Substitutions in a nanobody against an Idiomarinaceae DUF5640 protein

Target, a DUF5640 domain-containing protein from Idiomarinaceae: MKSYNYLLMAAVSLFGLSACSDGPGELEGKWQIDNAIFKSTVIYRDGEEETMGIISPVSYRHEGNDVYVTYESGLMEGHTIRYTQVNTDEFQFEGGTLKRIE

Starting nanobody: EVQLVESGGRLVRTGGSLRLSCAASGFTFDNKVMGWFRQAPGKEREVVAAINVKKDKKWHADFVKGRFTISRDNAKNTVYLQMNSLKPEDTAVYYCAALELSDAFGVRFYWGQGTQVTVSS

A model of the two together, with the target as the first chain:
């Protein structure tokens, strides 16, 4: 077996450690998305978003009152949404408002 | 102005097939997630299928897997829903939707007016 495989595995391990992100923090839980067309529910968990029956891997980054959610795979892979906390039960973003259900 | 125009909805018999089309205008077809939703009488709107039009990455709801297929033709700014093995339970207004992935860390939603699909027993 060639040493190239060890080098590749070591590189993945290092990047895997740096890919460990913050947890969802105050964004954790079940939220109603308010938009003009219809109401929808989104759930944020450690490493995951669930909405409309679709579970997407995500990572979180916290900066002040902002939580940045980046999609790690799926239909929106590579896209980041910024949620700005207004109070314990509300975040705002470009596209609408999250209002806590749970 | 962004517009999504659905077409192709009609009456079909159980077991039949239909293809729905959604023609998009007013934005470039390159940085979007497009999808099909449906709403039956007395029920909430539910997602049926979605596609990242640039990456050709697709998702289908479990209740339509093996029967419905989403696809796109970027040259025509159009997405399709091929619907096979239709059941009376598939009777609904089918809506096209677009999700624009904003450079400002956000999303914008756009909806069509819908097209009626009726599946008779």
């Amino acid at each position: 077996m060639k040493s190239y495989n060890y080098l590749l595995m070591a590189a993945v391990s290092l990047f895997g450690l740096s890919a460990c992100s913050d947890g969802p923090g105050e964004l954790e839980g079940k939220w109603q998305i308010d938009n003009a067309i219809f109401k929808s529910t989104v759930i944020y968990r450690d490493g995951e978003e669930e909405t409309m029956g679709i579970i997407s891997p995500v990572s979180y980054r916290h900066e002040g009152n902002d939580v940045y959610v980046t999609y790690e795979s799926g239909l929106m892979e590579g896209h980041t949404i910024r949620y700005t906390q207004v109070n314990t039960d509300e975040f705002q973003f470009e596209g609408g408002t999250l209002k806590r259900i749970e | 102005e962004v517009q999504l125009v659905e077409s192709g909805g009609r009456l079909v018999r159980t077991g039949g097939s239909l293809r729905l089309s959604c023609a998009a205008s007013g934005f470039t077809f390159d940085n979007k997630v497009m999808g099909w939703f449906r709403q039956a009488p007395g029920k909430e709107r539910e997602v049926v299928a979605a596609i990242n039009v640039k990456k050709d990455k697709k998702w289908h709801a479990d209740f339509v897997k093996g029967r419905f297929t989403i696809s796109r033709d970027n040259a025509k700014n159009t997405v399709y829903l091929q619907m096979n093995s239709l059941k009376p339970e598939d009777t609904a207004v089918y809506y096209c939707a677009a999700l624009e992935l904003s450079d400002a860390f956000g999303v914008r939603f756009y909806w069509g007016q819908g097209t009626q699909v009726t599946v008779s027993s």

The site combined target strands, including His79 to Arg82, with loops bearing Phe38, Met52, Leu75, Met76 and Glu94. The nanobody's CDR3 lay against His79 to Arg82 and Glu94, CDR1 and CDR2 met Leu75, and its framework covered Phe38 and Met52. Numbering is sequential along each chain. All structures and binding effects were computed, not measured.

The first mutant carried Phe105→Gly in CDR3, where the ring had rested on target Tyr68, Thr80, Ile81 and Arg82. It was expected to reduce affinity. Glycine kept the backbone hydrogen bond with Arg82 but none of the packing, suggesting that the side chain mattered.

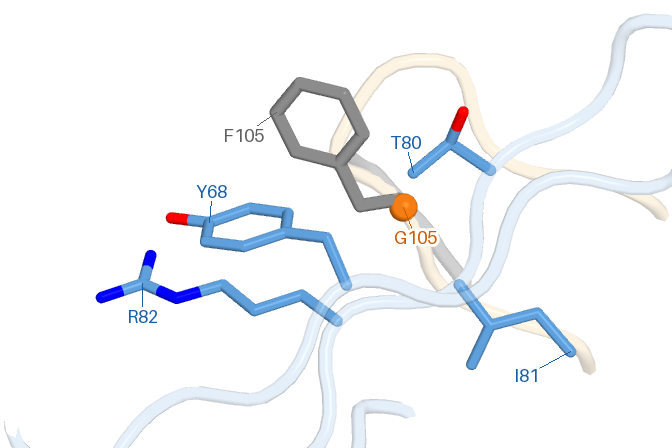
Phe105→Gly beside target Tyr68, Thr80, Ile81 and Arg82, with the old side chain gray, the new orange and the target blue. Dashes in these pictures mark polar contacts in a single prediction; the description keeps to bonds found in a majority of the models.

Phe105→Tyr added a hydroxyl to the same ring and was computed to be neutral, so phenylalanine stayed. Tyrosine preserved all the packing and the backbone bond, apparently serving equally well.

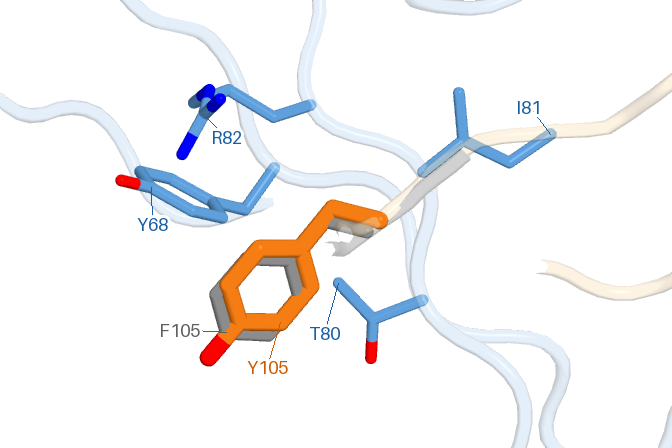
Phe105→Tyr with target Tyr68, Thr80, Ile81 and Arg82.

Leu99→Ala/Phe105→Gly removed that ring and shortened a CDR3 leucine that touched target Met76. The pair was expected to hurt. Both positions lost their packing, but since Gly105 was unfavorable alone, the contribution of Ala99 was unclear.

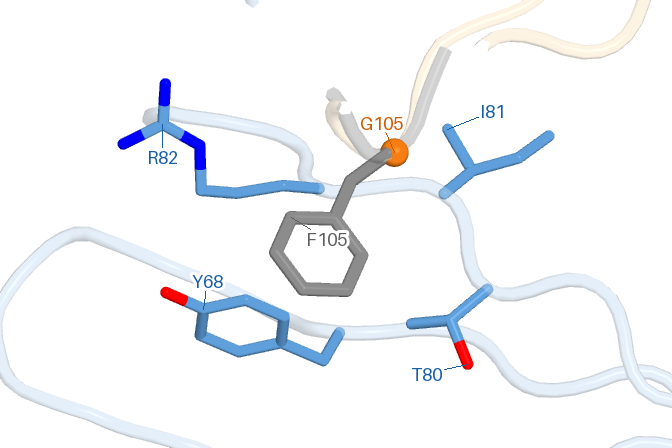
Phe105→Gly in the double mutant, near target Tyr68, Thr80, Ile81 and Arg82.

In CDR2, Trp59→Pro replaced a ring lying on target Ile54 and Leu75. Predicted affinity was about the same, and the substitution was not kept. Proline touched both residues and target Met52. New packing by binder Ala50 and Phe109 may have offset the hydrogen bonds that binder Asn52 and Lys55 lost to the target backbone.

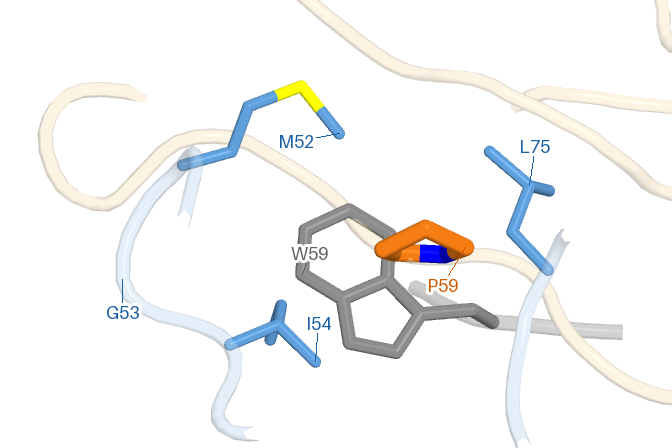
Trp59→Pro among target Met52, Gly53, Ile54 and Leu75.

Leu101→Ala trimmed a CDR3 side chain in contact with target Met76 and His79. This was computed to be unfavorable. Alanine reached only His79, and binder Gly106 lost its backbone hydrogen bond to that histidine, so leucine probably both covered the methionine and steadied the loop.

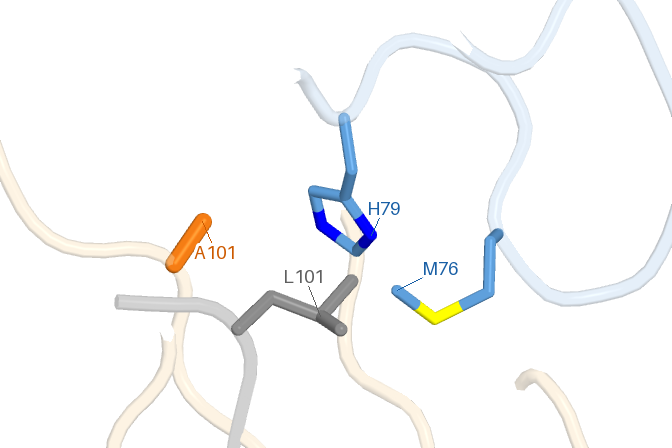
Leu101→Ala next to target Met76 and His79.

Leu101→Glu put a charge in the same place and was expected to reduce affinity. The Met76 contact and the Gly106 bond disappeared again. Despite its length, glutamate seemed a poor replacement for a hydrophobic side chain beside methionine.

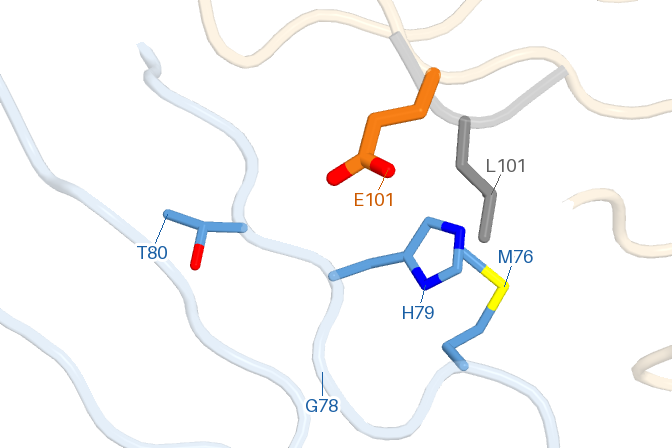
Leu101→Glu with target Met76, Gly78, His79 and Thr80.

Gly106→Leu added bulk where the CDR3 backbone bonded to target His79. It was expected to hurt. Leucine reached target Ile81, but that bond was lost, along with contacts from binder Ser102 to target Glu94 and binder Phe105 to target Thr80. The loop probably shifted to make room.

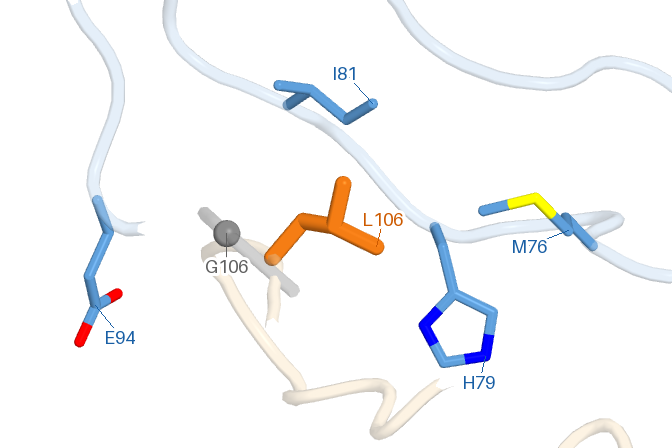
Gly106→Leu amid target Met76, His79, Ile81 and Glu94.

Lys58→Ala/Phe105→Val changed a CDR2 lysine that grazed target Leu75, together with the ring on the target strands. The combination was computed to be unfavorable. Valine held target Thr80 and Arg82 but missed Tyr68 and Ile81, a plausible cause, although neither substitution was tested alone.

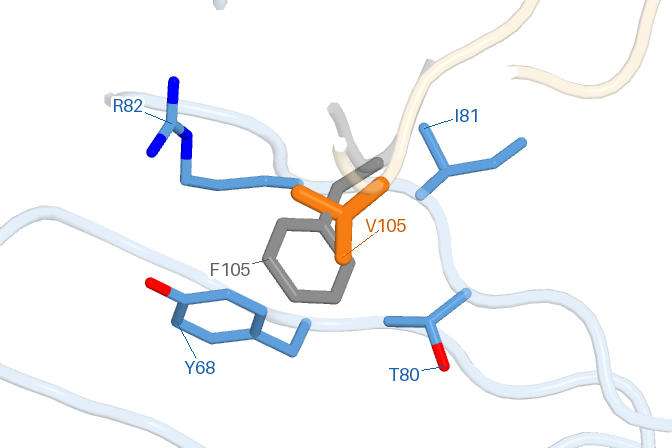
Phe105→Val facing target Tyr68, Thr80, Ile81 and Arg82.

Ser102→Leu replaced a CDR3 serine that hydrogen-bonded to target Glu94. Expected to enhance affinity, this mutant became the running best. Leucine itself only brushed target His79 and Glu94. Elsewhere, binder Phe109 gained packing on target Phe38 and binder Trp111 bonded to the backbone of target Ile37, while binder Val107 left Ile81 and binder Arg108 lost its salt bridge to Glu94. These mixed changes did not clearly explain the gain.

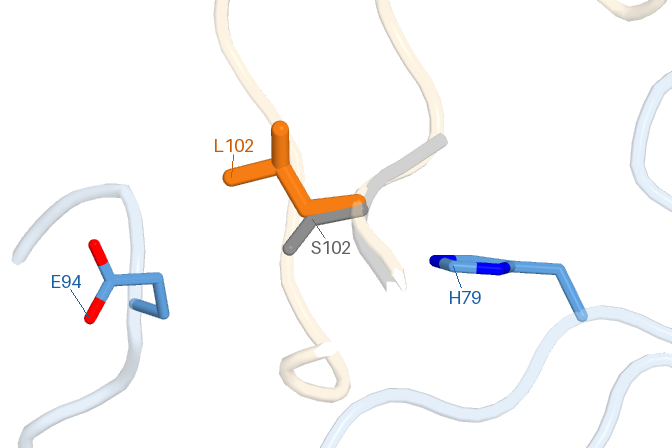
Ser102→Leu beside target His79 and Glu94.

Leu99→Ala/Phe105→Gly was then repeated with Leu102 in place, again removing side chains that lay on target Met76 and the strands. Here it was expected to hurt greatly. Besides that packing, binder Phe37 lost target Phe38 and the new Trp111 bond vanished, suggesting that the disturbance spread to the framework.

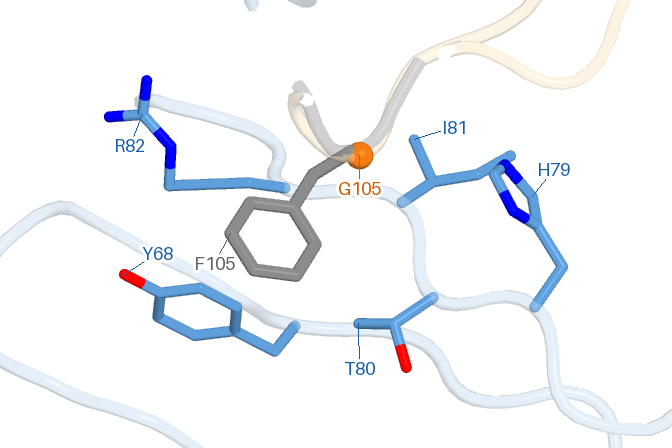
Phe105→Gly on the Leu102 background, with target Tyr68 and His79 to Arg82.

Lys58→Ile/Leu101→Ser altered the lysine bordering target Leu75 and the leucine on target Met76 and His79. It was computed to be strongly unfavorable. The complex could not be modelled reliably, leaving the new contacts unknown. Earlier mutants pointed to the loss of Leu101, though Ile58 could have contributed.

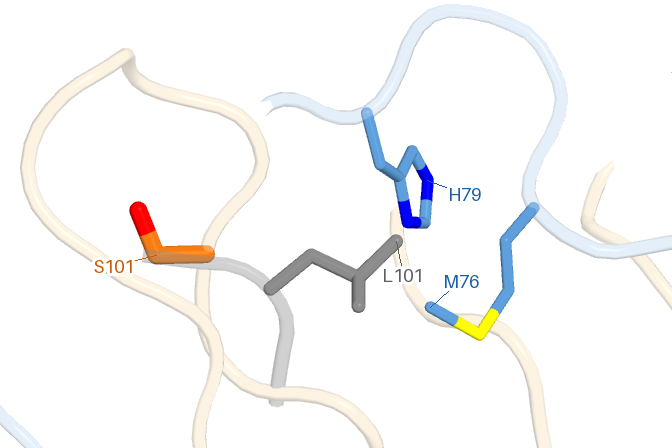
Leu101→Ser with target Met76 and His79.

Ala104→Ser changed a CDR3 residue in marginal contact with target Arg82 and Glu94. It was expected to help and joined Leu102 in the running best. Serine hydrogen-bonded to Glu94, and Leu102 settled against the same residue, although the Trp111 bond was lost. Pairing a small donor with the carboxylate was the likely benefit.

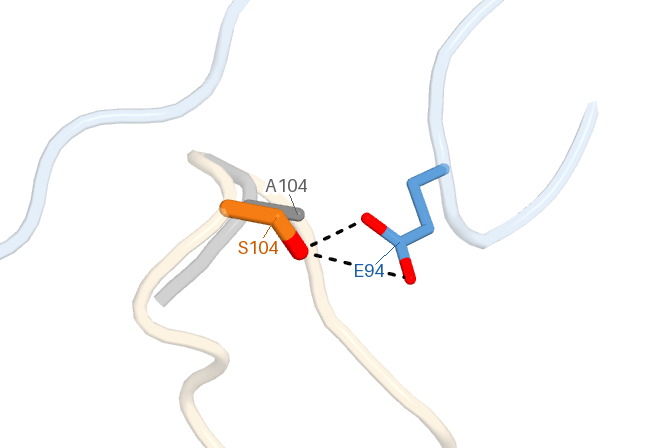
Ala104→Ser next to target Glu94.

Lys32→Ser/Phe105→Tyr changed a CDR1 lysine with no lasting target contact and the ring spanning target Tyr68 and Thr80 to Arg82. The pair was computed to be favorable, and both entered the running best. Ser32 stayed off the target, tyrosine kept the ring's contacts, and the Trp111 bond returned. Tyrosine alone had been neutral, but on a different background, so the source of the gain remained uncertain.

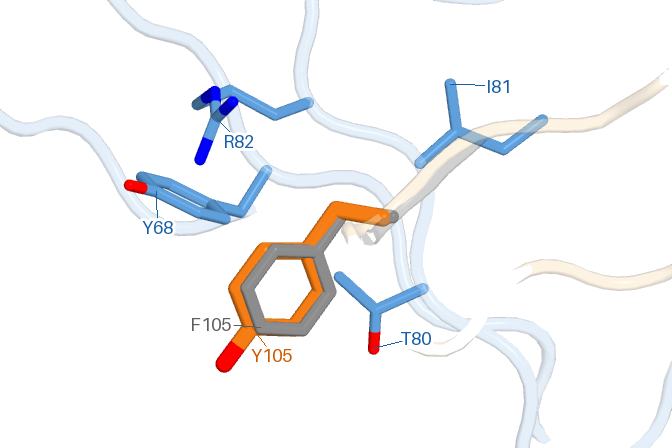
Phe105→Tyr in the double mutant, against target Tyr68, Thr80, Ile81 and Arg82.

Val33→Arg/Asn52→Phe replaced CDR1 and CDR2 residues that pressed on target Leu75, the asparagine also bonding to its backbone. This mutant was expected to reduce affinity sharply. Arginine touched Leu75 and bonded to the target backbone there and at Glu77, but Phe52 scarcely reached Leu75, and binder Ala50 and Trp59 lost it. The larger pair probably disrupted the fit around that leucine.

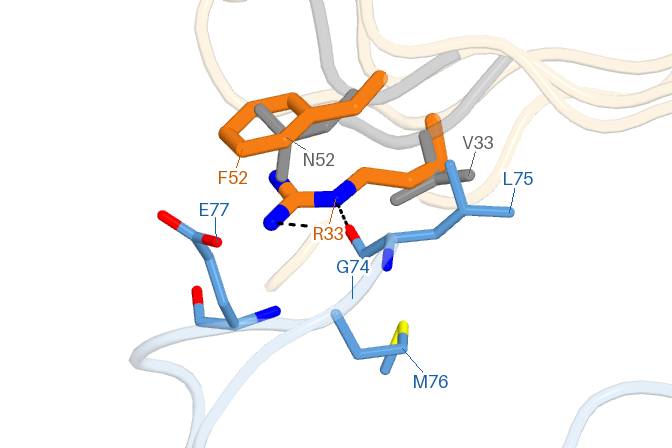
Val33→Arg/Asn52→Phe around target Gly74, Leu75, Met76 and Glu77.

Leu102→Tyr/Gly106→Asp exchanged the leucine on target Glu94 and the glycine bonded to target His79. The result was computed to be highly unfavorable. Tyrosine merely skimmed His79. Aspartate bonded to the backbone of target Gly95 but sat against Glu94, which lost its backbone bond with binder Val107. Repulsion between the acids was a likely factor, though not isolated.

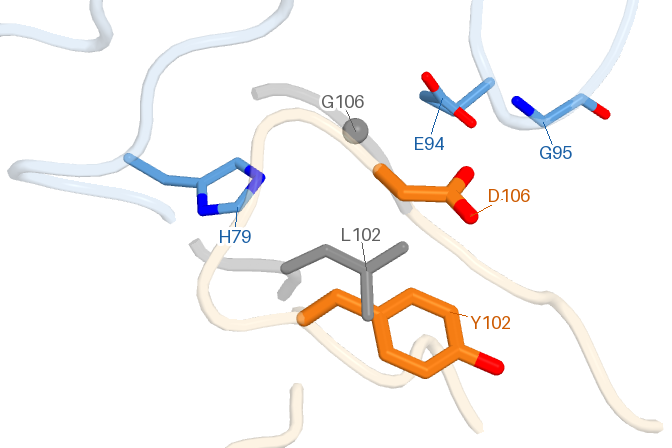
Leu102→Tyr/Gly106→Asp near target His79, Glu94 and Gly95.

Arg108→Tyr replaced a CDR3 arginine that by now had its salt bridge to target Glu94 again. It was expected to hurt. Tyrosine lay on target Glu94 and Gly95, while binder Phe37, Ala50 and Leu99 lost contacts. New packing apparently could not make up for these and the missing charge pair.

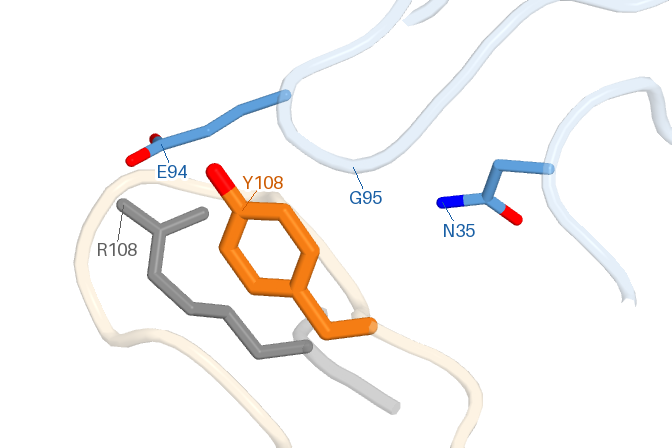
Arg108→Tyr with target Asn35, Glu94 and Gly95.

Ile51→Val/Phe109→Trp changed a CDR2 residue at the fringe of target Leu75 and a CDR3 ring on target Phe38. Little change in affinity was expected, and neither was kept. Tryptophan also reached target Met52, perhaps balancing the loss of the Trp111 bond and of binder Phe37's contact with Phe38.

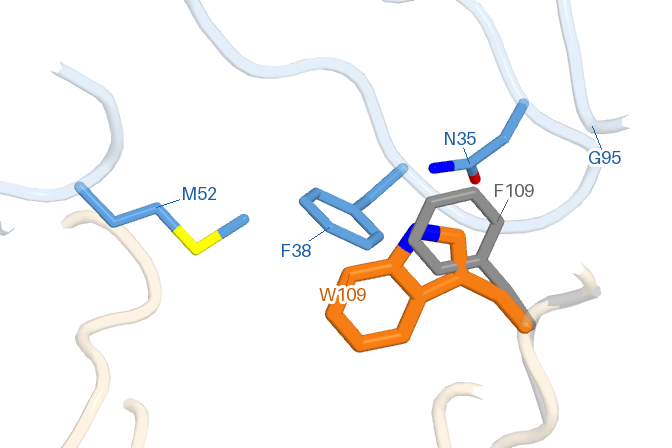
Phe109→Trp among target Asn35, Phe38, Met52 and Gly95.

Gly106→Thr placed a branched side chain at the position bonded to target His79. It was expected to reduce affinity. Threonine kept that bond, added one to the backbone of target Gly95 and touched Glu94, but binder Leu102 and Val107 lost their contacts with Glu94. As with leucine and aspartate, a side chain here seemed to displace its neighbors.

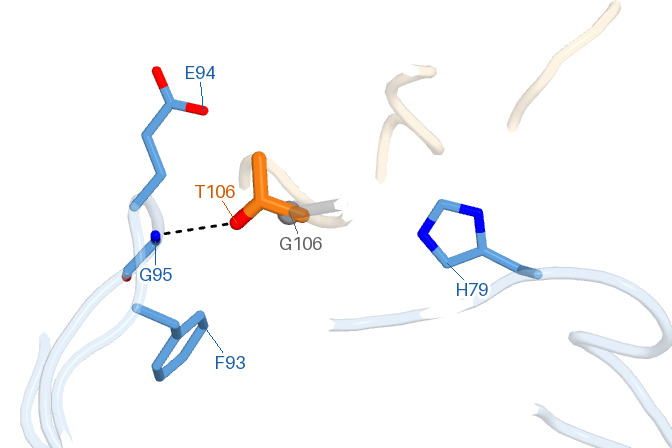
Gly106→Thr beside target His79, Phe93, Glu94 and Gly95.

The best design overall carried Lys32→Ser/Ser102→Leu/Ala104→Ser/Phe105→Tyr. It was computed to be far more favorable than the start, with a confidently modelled interface.

Final nanobody: EVQLVESGGRLVRTGGSLRLSCAASGFTFDNSVMGWFRQAPGKEREVVAAINVKKDKKWHADFVKGRFTISRDNAKNTVYLQMNSLKPEDTAVYYCAALELLDSYGVRFYWGQGTQVTVSS

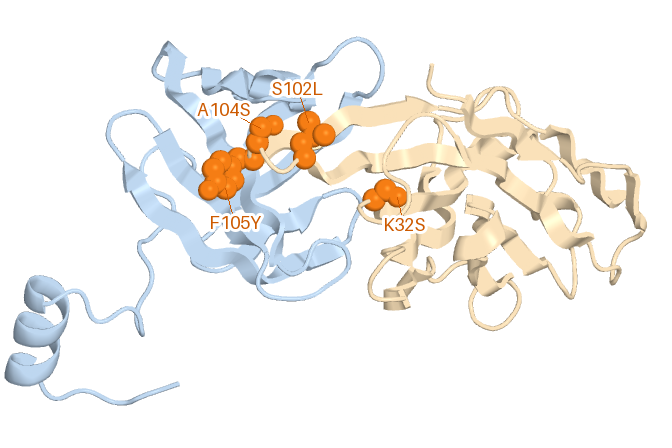
The final complex, with the target pale blue, the binder pale orange and the side chains that differ from the start as orange spheres.

Against this target, the predictions favored a CDR3 whose backbone bonded to target His79, Arg82 and Glu94. In that loop they preferred leucine at 101 near target Met76 and His79, phenylalanine or tyrosine at 105 across the strands, and glycine at 106. Around target Glu94, they favored leucine at binder position 102, a small hydrogen-bond donor at 104 and positively charged arginine at 108. Compact binder Val33 and Asn52 appeared to suit target Leu75, while aromatic binder residues 37, 109 and 111 covered target Phe38. The predictions argued against shrinking 105, making 101 small or polar, enlarging 33 and 52 together, or adding a side chain at 106, even when the new residue made contacts of its own.